Q: The target is MepB from Bacillota: MDDKNFIRYIGDYRVHDSSIETILQNEDIIQVYLISNENEKIIVTFIDVKSMKSNRPEGMILYSISEMKEQPPFRKFIFVNWDEDNDASLEIIAKDCIFNN

The starting nanobody is: QVQLQESGGGLVQTGGSLRLSCKASGRTSWLLVMAWSRQAPGKQREFVASINLLNGRPYYSGSVKGRFTVSRDNAKETVYLQMNDLKPEDSAVYYCAASNTWTSDQRDVQYDYWGRGTQVTVSS

A: All structures and binding outcomes discussed here are computed predictions, not measurements.

Q: Numbering each chain sequentially, what does V to T at binder position 109 do?

A: V109, in CDR3, has no lasting target contact. The modelled interface is essentially unchanged. Threonine finds no partner either, and the starting design remains the baseline.

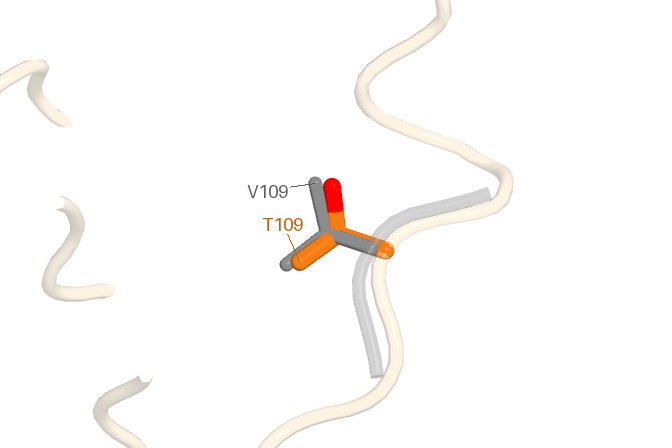
V to T at position 109, with the old side chain gray and the new orange; target residues, blue in close-ups, are out of range here. These views use one predicted model apiece and draw its polar contacts as dashes; a bond that most other predictions lack is treated as absent in the text.

Q: What about L to R at position 32 with N to A at 55?

A: L32 in CDR1 rests against target M52, and binder N55 in CDR2 hydrogen-bonds to the backbone of target Q25. The pair is expected to reduce affinity and is dropped. No reliable pose emerges, and neither change can be singled out.

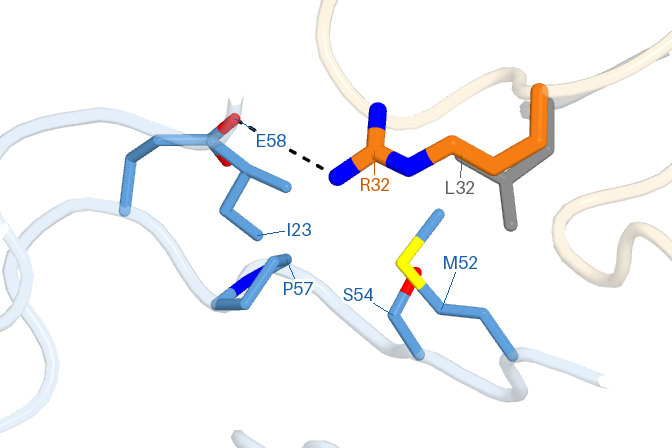
L to R at position 32, near target M52 and S54.

Q: And S to K at position 104?

A: S104 in CDR3 lies against target K50, their backbones hydrogen-bonded. The modelled interface improves, making this the baseline. Lysine keeps those contacts and adds a salt bridge to target D28, while binder W102 gains contact with target S51. The gain probably comes from a positive side chain long enough to reach the acidic loop.

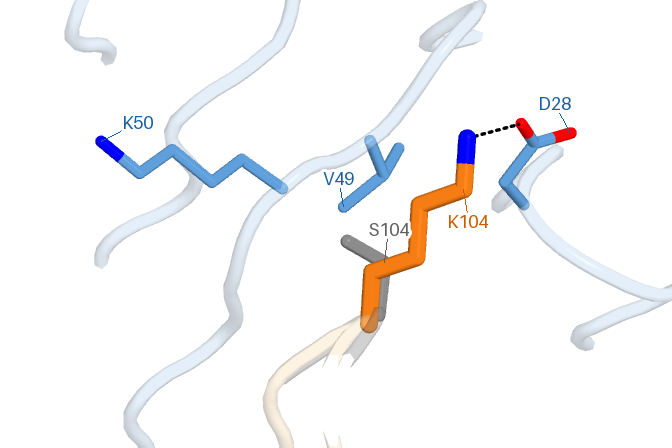
S to K at position 104, with target D28, V49 and K50.

Q: What happens with N to G at binder position 55?

A: This asparagine bonds to the backbone of target Q25. The modelled interface deteriorates sharply, so asparagine stays. Glycine only grazes Q25; it loses the hydrogen bond and may also loosen CDR2.

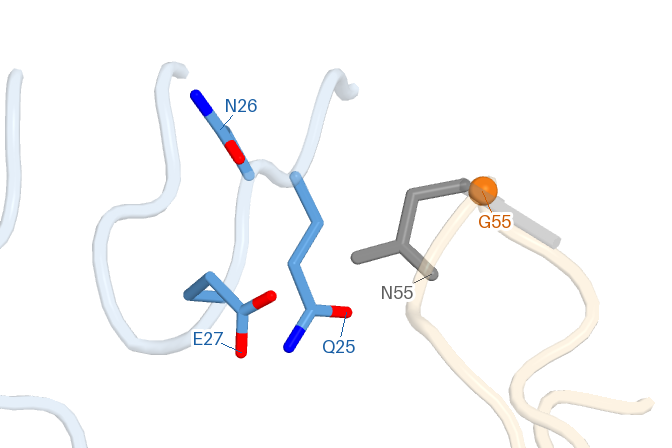
N to G at position 55, with target Q25, N26 and E27.

Q: How does N to E at position 100 fare?

A: N100 in CDR3 sits against target S54 and hydrogen-bonds to its backbone. The change is expected to reduce affinity, and the baseline stands. Glutamate merely brushes target M52, K53 and S54, so the lost bonds are the likely cost.

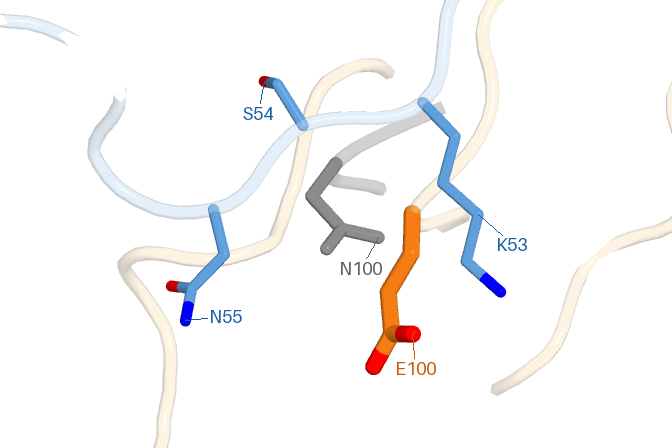
N to E at position 100, with target K53, S54 and N55.

Q: What about W to R at position 30 with L to R at 54?

A: W30 in CDR1 lies against target N55 and R56, its backbone bonding to target S54. L54 in CDR2 touches target Q25. The modelled interface improves greatly, and both changes join the baseline.

R54 lies along target I23 and forms a salt bridge with target E58, a good match for arginine's hydrocarbon stem and charged tip. R30 still touches target N55. Binder S29 now engages target N55 and R56, and L32 reaches target K53. Binder R27 no longer sits near the like-charged target R56, while N100 loses its bonds to target S54. The new bridge and the eased repulsion may both help, but the two changes share the credit.

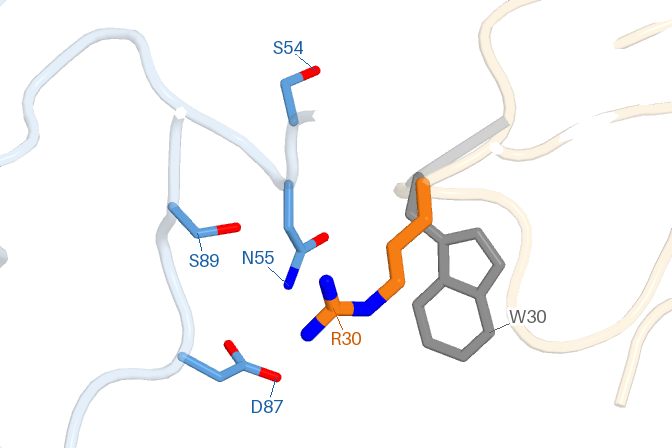
W to R at position 30, the old binder overlaid on the new pose, with target S54, N55, D87 and S89.

Q: And R to N at position 54 with T to R at 103?

A: R54 engages target I23 and E58, whereas T103 in CDR3 skims target K50 and S51. This variant is expected to reduce affinity substantially and is set aside. Its placement is uncertain. Asparagine cannot keep the salt bridge, and an arginine near target K50 might be repelled.

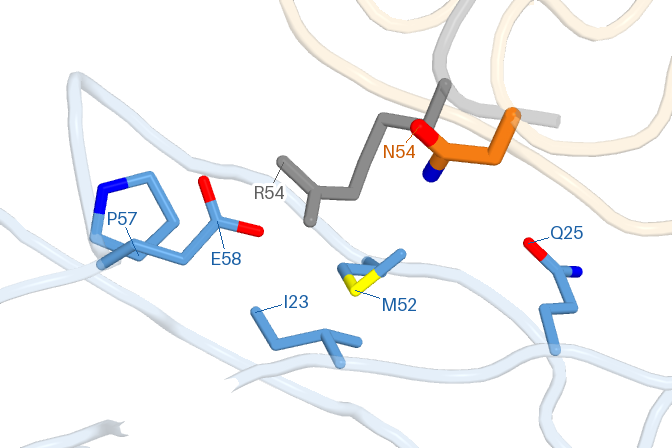
R to N at position 54, with target I23, Q25 and E58.

Q: What does D to E at position 108 do?

A: D108 in CDR3 makes no stable contact with the target. Predicted affinity holds about level, so the baseline is kept. Glutamate carries the same charge and is equally uninvolved.

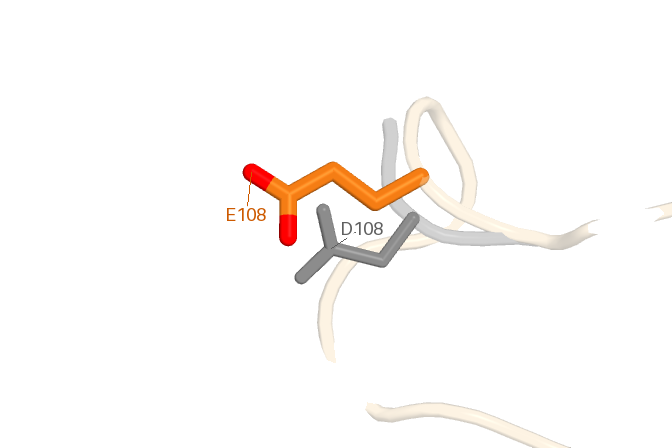
D to E at position 108, with no target residue close enough to show.

Q: How about R to G at position 54, N to Q at 55 and R to M at 57?

A: In CDR2, R54 meets target I23 and E58, binder N55 bonds to target Q25, and R57 forms a salt bridge with target E27. The modelled interface deteriorates severely, and none of the changes is kept. There is no dependable pose, though removing both positive charges facing the glutamates is a plausible cause.

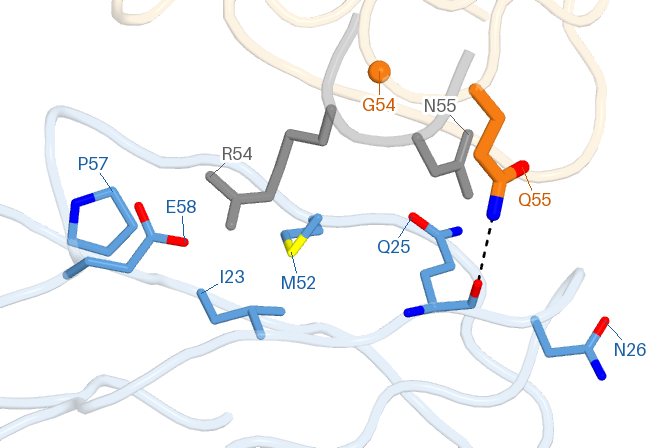
R to G at position 54 and N to Q at 55, with target I23, Q25 and E58.

Q: What comes of R to Y at position 54 with K to S at 104?

A: R54 contacts target I23 and E58; K104 contacts target D28 and K50. Together the changes are expected to reduce affinity greatly, leaving the baseline in place. Tyrosine lies against I23 and hydrogen-bonds to its backbone and to E58, while serine bonds to the target backbone at V49 and K50. These neutral hydrogen bonds apparently cannot replace the salt bridges.

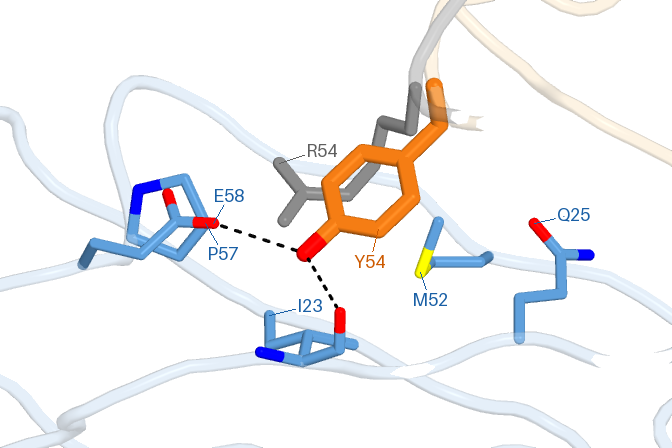
R to Y at position 54, with target I23, Q25 and E58.

Q: And R to W at position 30, K to S at 104 and Q to A at 106?

A: R30 touches target N55, K104 engages target D28 and K50, and Q106 in CDR3 has no regular partner. The modelled interface deteriorates markedly, so the variant is discarded.

Tryptophan meets target N55 and R56, serine holds K50 but loses D28, and alanine stays out of contact. Binder R54 and N100 gain bonds to the target backbone, but S29 loses its contacts, L32 leaves target K53, and R27 again approaches target R56. That repulsion and the missing salt bridge probably outweigh the gains.

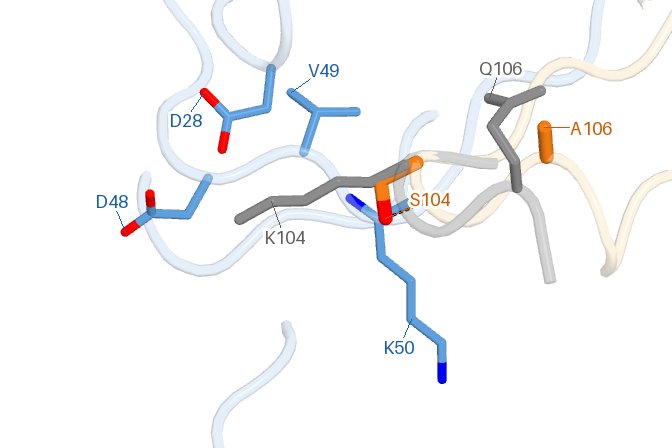
K to S at position 104 and Q to A at 106, with target D28, V49 and K50.

Q: What about L to F at position 32 with T to Y at 103?

A: L32 nestles against target M52 and K53, and T103 lightly touches target K50 and S51. The pair is expected to reduce affinity steeply and is not retained. No pose is trustworthy; one or both rings may be too bulky.

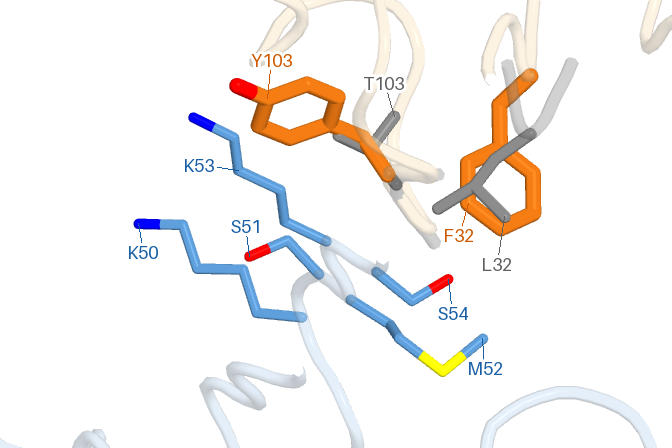
L to F at position 32 and T to Y at 103, with target K50 through S54.

Q: How do M to R at position 34, N to E at 100 and R to S at 107 fare?

A: M34 in CDR1 and R107 in CDR3 lack consistent target contacts, and N100 now only grazes target M52 and K53. The modelled interface improves, and all three enter the baseline.

The new residues touch no more than the old, although binder W102 gains contact with target E27, so the contacts leave the gain largely unexplained. E100, unfavorable earlier, may be tolerated because the bonds to target S54 are already gone.

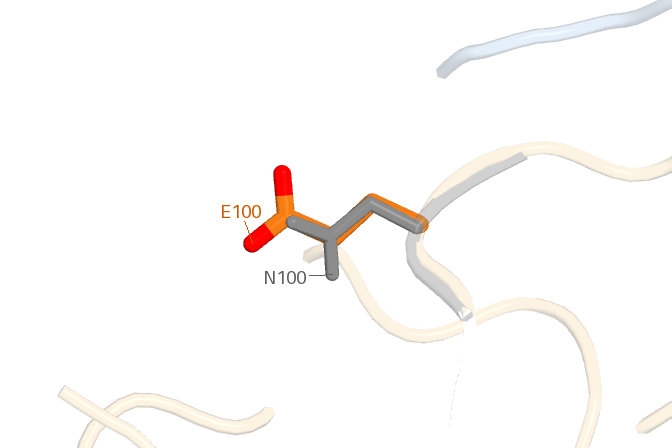
N to E at position 100, with no target residue near enough to draw.

Q: And S to Y at position 29 with T to S at 103?

A: S29 in CDR1 hydrogen-bonds to target N55 and touches target R56; T103 skims target K50 and S51. The modelled interface deteriorates considerably, and the baseline holds. Tyrosine touches the same residues without the hydrogen bond, while S103 remains peripheral. Binder T101 loses contact with target K53, as does W102 with target E27, suggesting a wider shift.

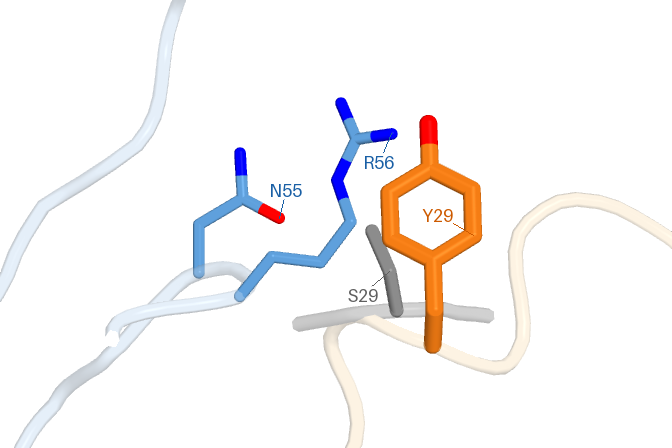
S to Y at position 29, with target N55 and R56.

Q: What does L to P at position 32 do?

A: L32 leans on target M52 and K53. Proline is expected to reduce affinity sharply, so leucine stays. P32 scarcely reaches target S54. Although E100 gains contact with target K53, S29 loses its partners, and R30 moves from target N55 to the like-charged R56. Proline probably both removes hydrophobic packing and distorts CDR1.

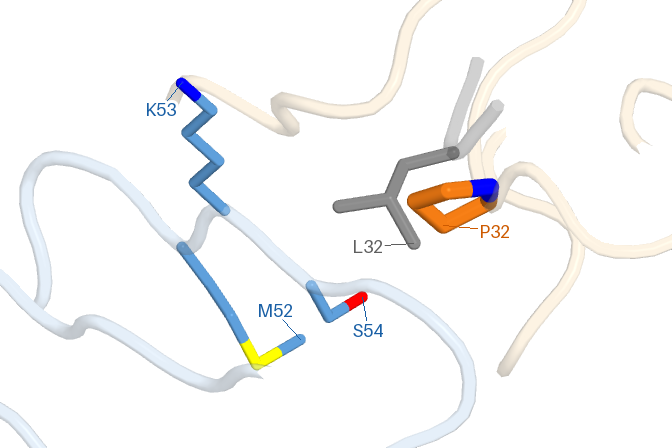
L to P at position 32, with target M52, K53 and S54.

Q: What about S to K at position 29?

A: S29 bonds to target N55 and rests against target R56. The modelled interface deteriorates greatly, and serine is kept. Lysine hardly reaches target N55, and binder T101 and W102 again lose target K53 and E27, respectively. As with tyrosine, a larger side chain seems unable to make serine's close hydrogen bond, and R56 may also repel lysine.

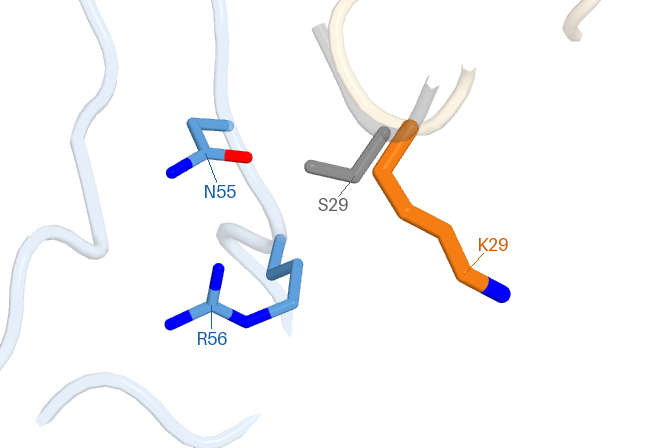
S to K at position 29, with target N55 and R56.

Q: Which design is best overall?

A: The baseline carrying R30, R34, R54, E100, K104 and S107, a combination expected to enhance affinity greatly over the start. Its sequence is: QVQLQESGGGLVQTGGSLRLSCKASGRTSRLLVRAWSRQAPGKQREFVASINLRNGRPYYSGSVKGRFTVSRDNAKETVYLQMNDLKPEDSAVYYCAASETWTKDQSDVQYDYWGRGTQVTVSS

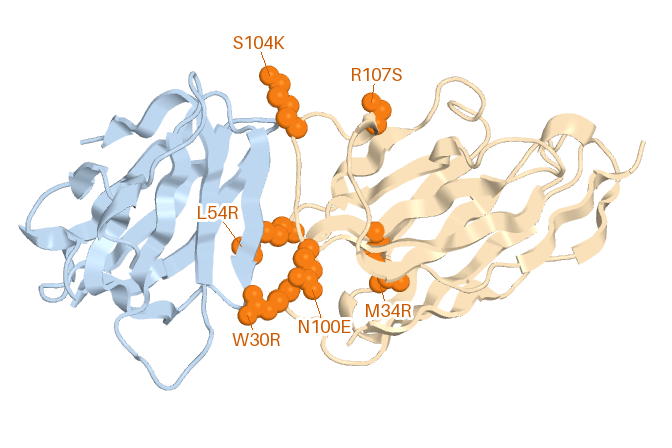
The whole final complex, target pale blue and binder pale orange, with side chains that differ from the start as orange spheres.

Q: What does this target want from a binder?

A: The predictions favor long, positive side chains facing its acidic loops: binder R54 at target E58, R57 at E27 and K104 at D28. In CDR3, W102 and K104 pair their backbones with the target strand at M52 and K50. The tryptophan also packs broadly, though no variant tests a replacement.

They also favor a medium-sized aliphatic residue, leucine, at binder position 32, a small hydrogen-bonding serine at 29, and asparagine at 55, which joins binder N52 in holding target Q25. Arginine at 30 fits, but its own contribution is never isolated.

The changes to avoid, in these models, are those that remove the salt bridges, enlarge position 29, or put proline at 32 or glycine at 55. Positive charge close to target R56 also looks unfavorable.